# Fitting a nanobody to a DUF4296 protein

A protein surface that mixes charged side chains with aromatic and aliphatic ones poses a chemical problem: a binder has to cover the greasy parts without stranding polar groups that water would otherwise satisfy. The target here, a DUF4296 domain-containing protein from Chitinophagaceae, offers such a surface, built mostly from helices. Every structure and binding effect below comes from computation, and none has been measured.

Target: MRFLFLSLFFLFSCSGEVPKGVLPPKKMEAVLYDVIRADEWVDFASLQDSTFRKFSKRTALYDSVFRLHSISKDDYRKSMSFYQGRPDLLKEILGSLKAKSDTALKRLNDTTKHL

Starting nanobody: DVQLQESGGGLVQAGGSLRLSCAASGSISDFESTGWWRQAPGKEREFVARINYFGNPTLADSVKGRFTISIDSAENTLALQMNRLKPEDTAVYYCFAKDDDDYWGQGTQVTVSS

Computed backbone of the complex, before any changes:
């Protein structure tokens, strides 16, 4: 009985693939996390230097994120379109991102208490 | 300078469909956002739909479930598919694009008769 459940688990794992040209959920999560961080950095940088409010500065950073993950803007756009049609999968990605963001903020706050 | 040209407006009966297109002189997918606004007689211009740089659509509550916005990268066009049209959808529809500046098309008339 226990080995039968393990076999069923592997079957479900195999059926979870996304269409060709769509980033798998873990890859999509990693890219989206860095896109969000890029937005936060541009917002912060624009407080220091108003030229960072220019959209060209923002797109240069987004292009760097895509290069870091070895994807194109089109790869990201196709993937986002797919996940917006799959709210079950998108919800899991966004939930994981929020957990990572909350953890990172807590670690930063703990570090700055001793400064 | 960016040029935007709308097409596909016209007269349609209530419950019908229209597809609007917007051609841009630059790459339509490289703007911060591209989208559609509309202005009915005697009313302020109101938001209808947009797509951001990443391809994420946003639609006004009044058109959700009836309208779909998309980019065709191969044709370099922005499209608005309008289904189940109502007389309240009657307006001049403007293509809009934004990067460091705002760009507007000249508008196309959509008229929905009872």
């Amino acid at each position: 009985m226990r080995f039968l459940f393990l076999s069923l688990f592997f079957l479900f794992s195999c059926s979870g693939e996304v269409p060709k040209g769509v980033l798998p959920p873990k890859k999509m999560e990693a890219v989206l996390y860095d896109v969000i961080r890029a937005d936060e950095w541009v917002d912060f940088a624009s407080l220091q230097d108003s030229t960072f409010r220019k959209f060209s500065k923002r797109t240069a950073l987004y292009d760097s994120v895509f290069r870091l993950h070895s994807i194109s803007k089109d790869d990201y756009r196709k993937s986002m379109s797919f996940y917006q049609g799959r709210p079950d999968l998108l919800k899991e990605i966004l939930g994981s991102l929020k957990a990572k963001s909350d953890t990172a903020l807590k670690r930063l706050n703990d570090t700055t208490k001793h400064l | 300078d960016v040029q935007l040209q709308e097409s596909g407006g016209g007269l349609v009966q209530a419950g019908g469909s229209l597809r609007l297109s917007c051609a841009a002189s630059g790459s339509i997918s490289d703007f911060e956002s591209t989208g559609w606004w509309r202005q009915a007689p005697g009313k302020e211009r109101e938001f209808v739909a947009r797509i951001n740089y990443f391809g994420n659509p946003t639609l006004a509550d009044s058109v959700k479930g009836r309208f779909t916005i998309s980019i065709d990268s191969a044709e370099n066009t922005l499209a608005l598919q309008m289904n189940r049209l109502k007389p309240e959808d009657t307006a001049v529809y403007y293509c809009f694009a934004k990067d460091d500046d705002d760009y507007w098309g000249q508008g196309t008339q959509v008229t929905v008769s009872s």

Numbering is sequential along each chain, not by an antibody scheme. Each round edits the current lead, initially the starting nanobody.

## CDR1 and CDR2 against the helices

### Round 1

Problem: The binder's Tyr53 lies against target Phe55, Thr59, Tyr62 and Lys73, hydrogen-bonds to Asp63, and bonds through backbone to Arg77. What does Y53R do?

Solution: Predicted affinity is lower, and the edit is dropped. No reliable pose emerges, but a flexible cation may be a poor substitute for a ring beside the target's Lys73 and Arg77.

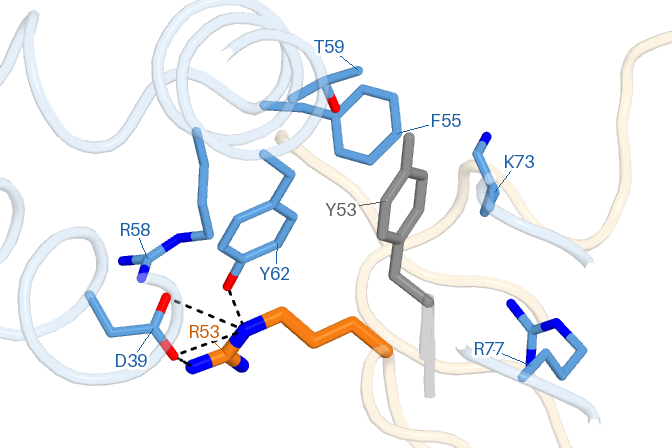
Y53R near target Phe55, Thr59, Tyr62 and Lys73, with the old side chain gray, the new one orange and target residues blue. Throughout, dashed lines are the polar contacts of just the one model drawn; the text counts only contacts that most of the models share.

### Round 2

Problem: Binder Asp30 forms a salt bridge with target Lys73, while binder Ile51 only grazes target Arg77. How does D30T+I51M fare?

Solution: The pair ranks worse and is set aside. Threonine cannot make the salt bridge, but with two edits and an uncertain pose, the cause stays open.

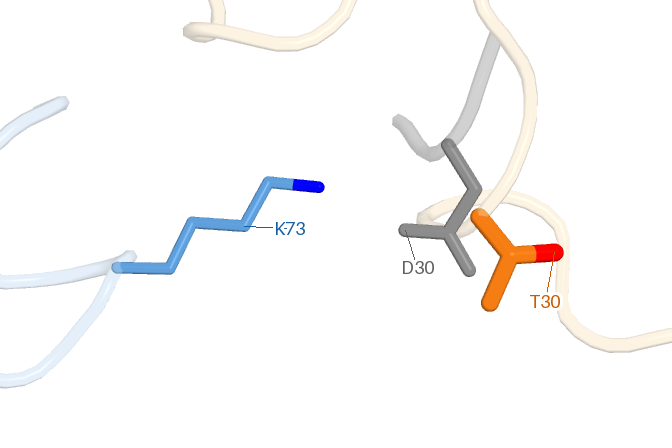
D30T beside target Lys73.

### Round 3

Problem: Binder Phe54 nestles among target Val35, Tyr62, Phe66 and Tyr76. What follows from F54V?

Solution: Predicted affinity is about the same, so the current lead keeps Phe54. Valine loses target Val35 but still meets all three aromatics, suggesting that a smaller hydrophobe suffices.

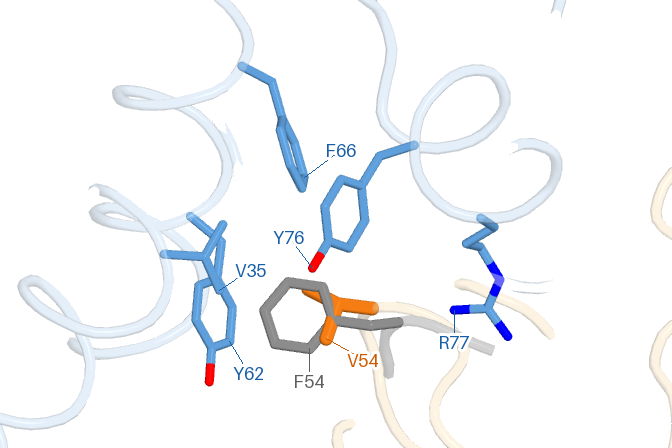
F54V among target Val35, Tyr62, Phe66, Tyr76 and Arg77.

## CDR3 and the CDR2 contacts

### Round 4

Problem: Binder Asp100 rests on target Lys54 and hydrogen-bonds to the backbone of target Phe55. What does D100Q change?

Solution: It is expected to enhance affinity and becomes the current lead. In a shifted pose, Gln100 touches target Arg53 and Lys57 and hydrogen-bonds to Ser56 and the Arg53 backbone. Binder Glu32 gains a salt bridge to target Arg58, while binder Asp30 loses its own. The longer, neutral amide probably reaches partners that aspartate cannot.

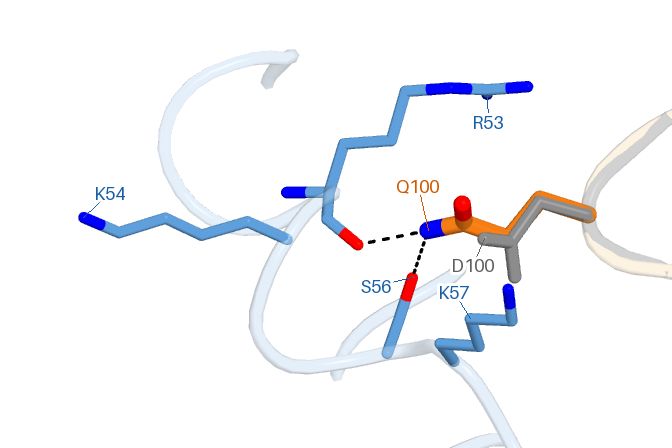
D100Q near target Arg53, Lys54, Ser56 and Lys57, with the old binder laid onto the new pose.

### Round 5

Problem: Binder Asn56 brushes target Met80 and Gln84, and binder Asp102 has no steady partner. How does N56L+D102G compare?

Solution: It comes out behind in the prediction and is discarded. Leu56 meets target Met80, and Gly102 has no lasting contact. The pose moves, restoring the binder's Asp30 salt bridge but breaking backbone hydrogen bonds with target Lys73 and Arg53. Those losses may matter, though neither edit can be singled out.

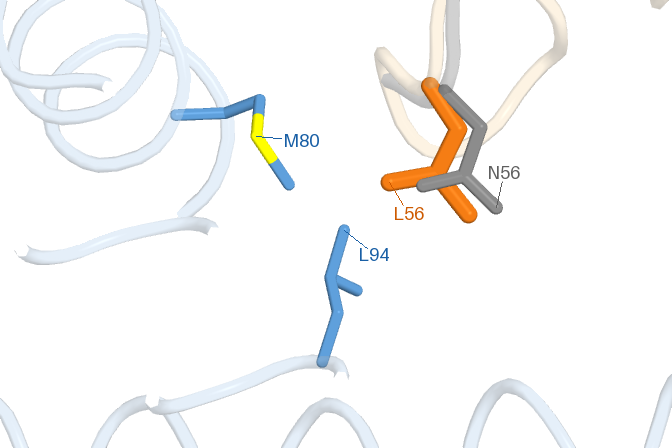
N56L near target Met80 and Leu94, with the old binder laid onto the new pose.

### Round 6

Problem: Binder Tyr53 now touches target Thr59, Tyr62 and Lys73, with a hydrogen bond to Asp63 and a backbone bond to Lys73. What about Y53N?

Solution: Predicted affinity falls sharply, and tyrosine stays. The model cannot place this variant with confidence; asparagine is presumably too short to replace both ring and hydroxyl.

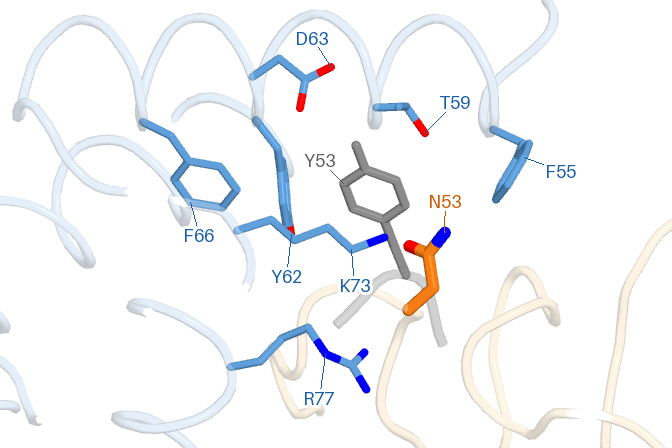
Y53N near target Thr59, Tyr62, Asp63 and Lys73.

### Round 7

Problem: Binder Asn52 has no steady target contact, and binder Asn56 sits lightly by target Met80 and Gln84. What does N52D+N56L bring?

Solution: The pair ranks better and is carried forward. Leu56 settles against target Arg77, Met80 and Ser81, while Asp52 remains unpartnered. The pose shifts, bringing binder Glu32, Tyr53 and Gln100 to target Phe55 at the cost of the salt bridge to Arg58. Leucine plausibly suits methionine and arginine's hydrocarbon stem, but it also appeared in round 5, so the gain belongs to the pair.

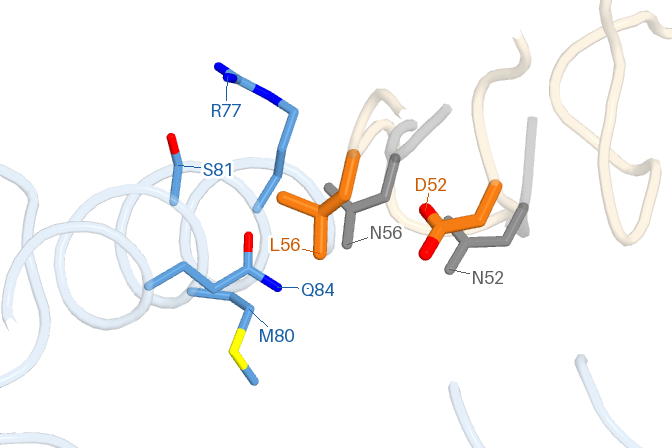
N52D+N56L with target Arg77, Met80, Ser81 and Gln84.

### Round 8

Problem: Binder Tyr53 keeps its partners from round 6 and now also leans on target Phe55. How does Y53N do in this setting?

Solution: The variant ranks far worse and is rejected. Asn53 retains target Phe55 and the backbone bond to Lys73, and hydrogen-bonds to Thr59. That new bond apparently cannot repay the loss of target Tyr62 and Asp63.

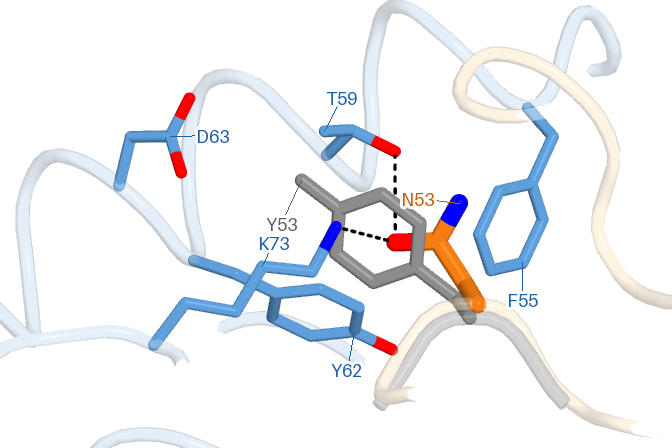
Y53N with target Phe55, Thr59, Tyr62, Asp63 and Lys73.

### Round 9

Problem: Binder Gln100 now makes a hydrogen bond to the backbone of target Phe55. What is the effect of Q100F?

Solution: Predicted affinity rises, giving a new current lead. With the pose shifted, Phe100 fits against target Val42, Ser46, Phe52 and Arg53, and makes a backbone hydrogen bond with Arg53. Binder Glu32 regains its salt bridge to target Arg58. The ring likely buries a largely nonpolar patch that the polar residues left mostly unused.

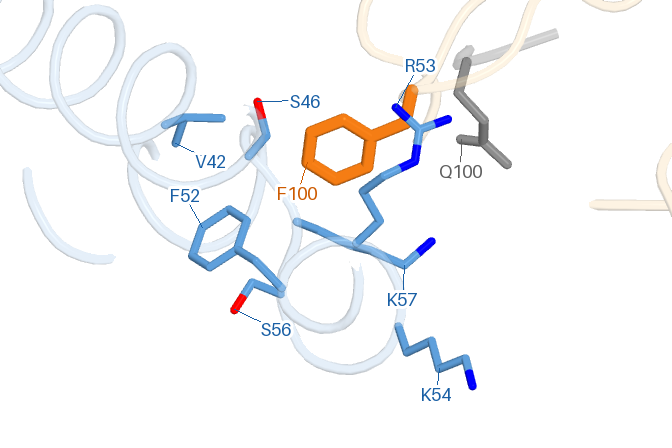
Q100F with target Val42, Ser46, Phe52 and Arg53.

### Round 10

Problem: Binder Asp102 still lacks a steady partner. What does D102G do alone?

Solution: Predicted affinity is essentially unchanged, and the edit is not kept. Glycine makes no stable contact either, so this position seems to contribute little here.

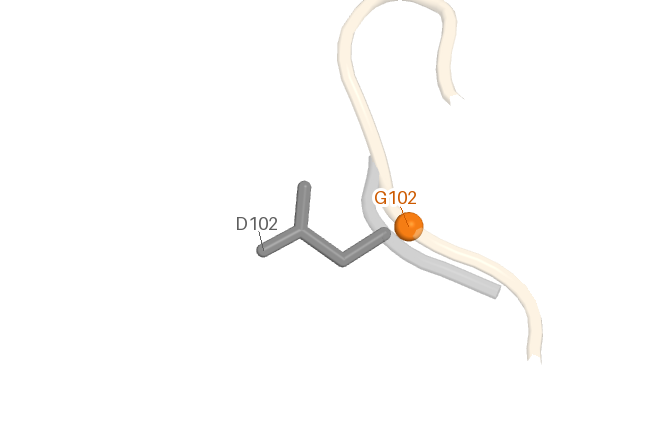
D102G, with no target residue close enough to be drawn.

## Around the target's Tyr62 and Asp63

### Round 11

Problem: Binder Tyr53 contacts target Thr59, Tyr62, Asp63 and Lys73, with a hydrogen bond to Asp63 and a backbone bond to Lys73. What happens with Y53F?

Solution: Predicted affinity is much lower, so the current lead stands. Phe53 keeps every partner except target Asp63. Since only the hydroxyl is removed, its hydrogen bond to that carboxylate is the likely missing piece.

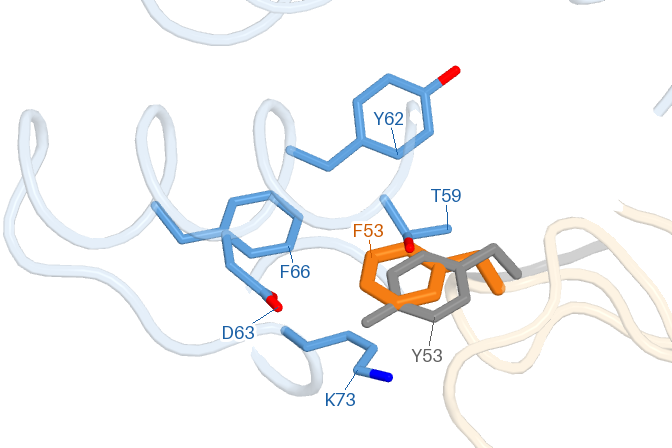
Y53F with target Thr59, Tyr62, Asp63, Phe66 and Lys73.

### Round 12

Problem: Binder Tyr53 bonds to target Asp63, while binder Leu56 covers target Arg77, Met80 and Ser81. Where does Y53N+L56F land?

Solution: It comes out far behind in the prediction and is dropped. Phe56 keeps leucine's partners. Asn53 touches target Phe55 and bonds to Lys73 but loses Thr59, Tyr62 and Asp63, and the shifted pose breaks the salt bridge to target Arg58. Earlier rounds suggest Y53N could explain the drop, leaving L56F unjudged.

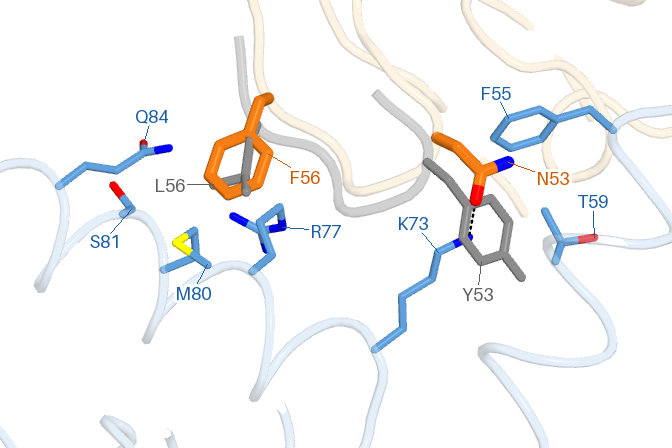
Y53N+L56F with target Phe55, Thr59, Lys73, Arg77, Met80 and Ser81.

### Round 13

Problem: Binder Gly55 skims target Arg77, close to where binder Tyr53 meets target Tyr62 and Asp63. How does Y53A+G55E perform?

Solution: The pair is expected to reduce affinity greatly and is not adopted. Glu55 forms a salt bridge with target Lys73, but Ala53 touches only Tyr62. The added ion pair seems insufficient to offset the lost tyrosine, although its own effect is not isolated.

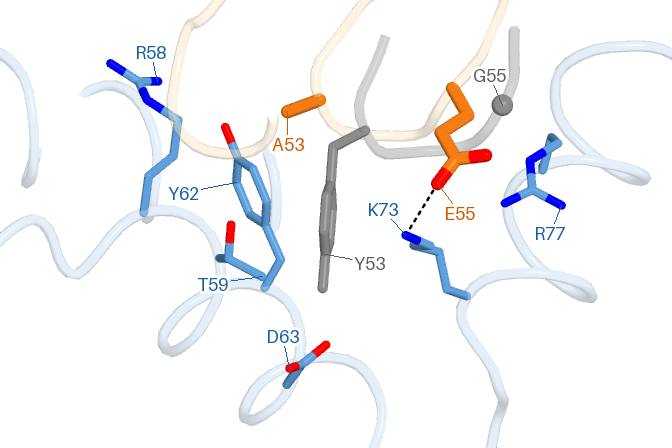
Y53A+G55E with target Tyr62, Asp63, Lys73 and Arg77.

### Round 14

Problem: Binder Asp30 has only glancing contact with target Thr59, which binder Tyr53 touches along with Tyr62, Asp63 and Lys73. What comes of D30Y+Y53R?

Solution: Predicted affinity falls steeply, and both edits are discarded. There is no trustworthy pose to interpret. Arginine could in principle pair with target Asp63, but neither this round nor round 1 suggests a benefit.

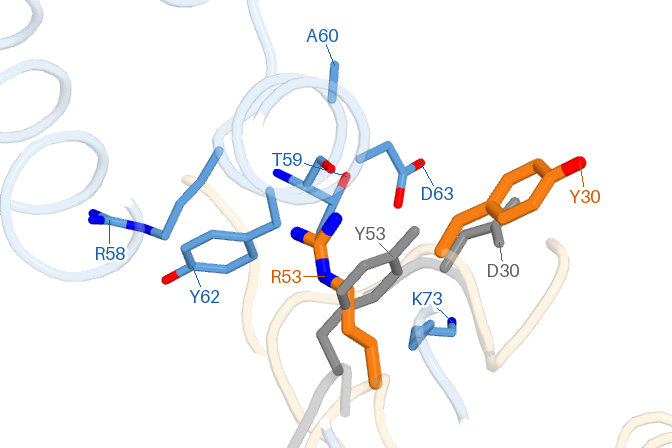
D30Y+Y53R near target Thr59, Tyr62, Asp63 and Lys73, with the variant laid onto the earlier design's pose.

### Round 15

Problem: Binder Tyr53 offers its ring to target Tyr62 and its hydroxyl to Asp63. How does Y53L rank?

Solution: It ranks far worse, leaving the current lead in place. The pose is unresolved, but leucine has neither ring nor hydroxyl, which suggests that hydrophobicity alone is inadequate.

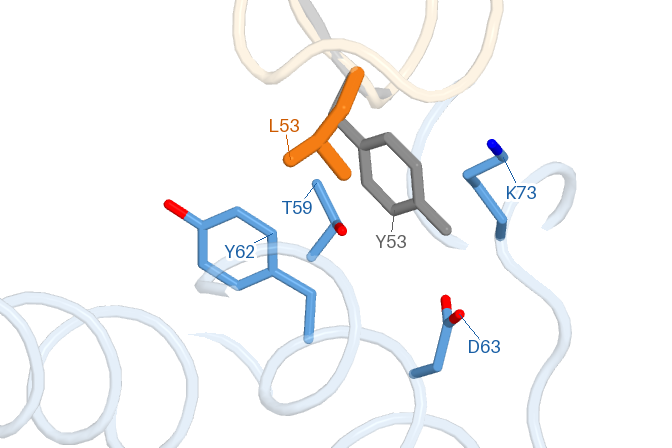
Y53L near target Thr59, Tyr62, Asp63 and Lys73, with the variant laid onto the earlier design's pose.

### Round 16

Problem: Binder Tyr53 hydrogen-bonds to target Asp63, and binder Phe100 sits against target Val42, Ser46, Phe52 and Arg53. What does Y53F+F100Y do?

Solution: Predicted affinity is far lower, with no dependable pose, and the pair is rejected. Y53F was already costly alone, so little can be inferred about tyrosine at position 100.

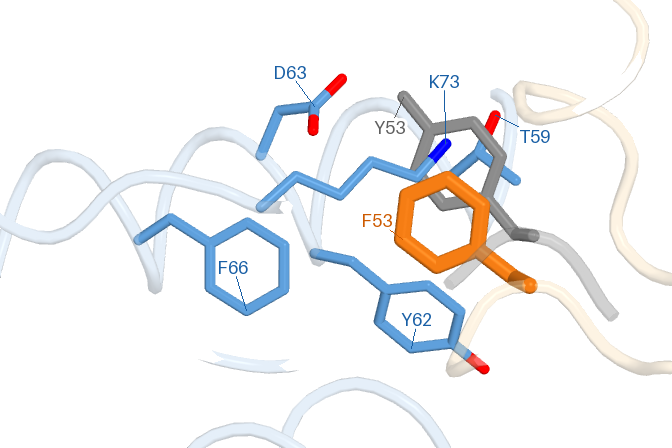
Y53F with target Thr59, Tyr62, Asp63, Phe66 and Lys73.

## What the target wants

The best design comes from round 9 and differs from the start by N52D+N56L+D100F. Its predicted affinity is much higher, and its interface is modelled with moderate confidence.

Final nanobody: DVQLQESGGGLVQAGGSLRLSCAASGSISDFESTGWWRQAPGKEREFVARIDYFGLPTLADSVKGRFTISIDSAENTLALQMNRLKPEDTAVYYCFAKDFDDYWGQGTQVTVSS

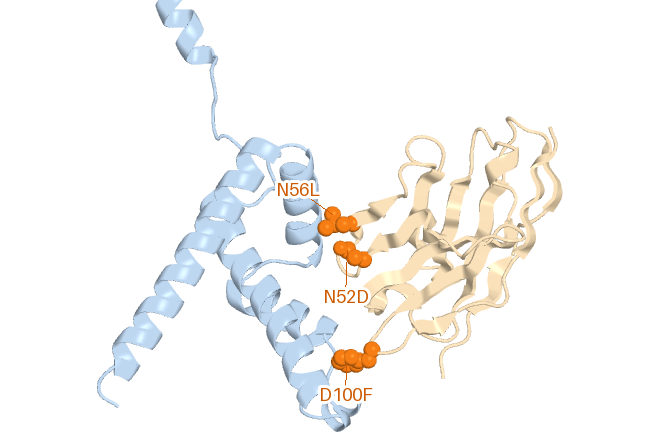
The whole final complex, with the target pale blue, the binder pale orange and the side chains that differ from the start as orange spheres.

Above all, the predictions favor tyrosine at binder position 53, with its ring against target Thr59, Tyr62 and Lys73 and its hydroxyl bonded to Asp63. At binder position 100 they favor phenylalanine, facing target Val42, Phe52 and Arg53, over glutamine or aspartate.

Binder position 54 meets the target's aromatic cluster about equally well with phenylalanine or valine. Leucine at binder position 56 covers target Met80 and its neighbors, though its predicted benefit appears only alongside Asp52. Binder Glu32 and Asp101 form salt bridges with target Arg58 and Arg53, respectively, but neither is tested by an edit.

The main thing to avoid is replacing the binder's Tyr53: every variant that does so ranks worse, even the one lacking only its hydroxyl.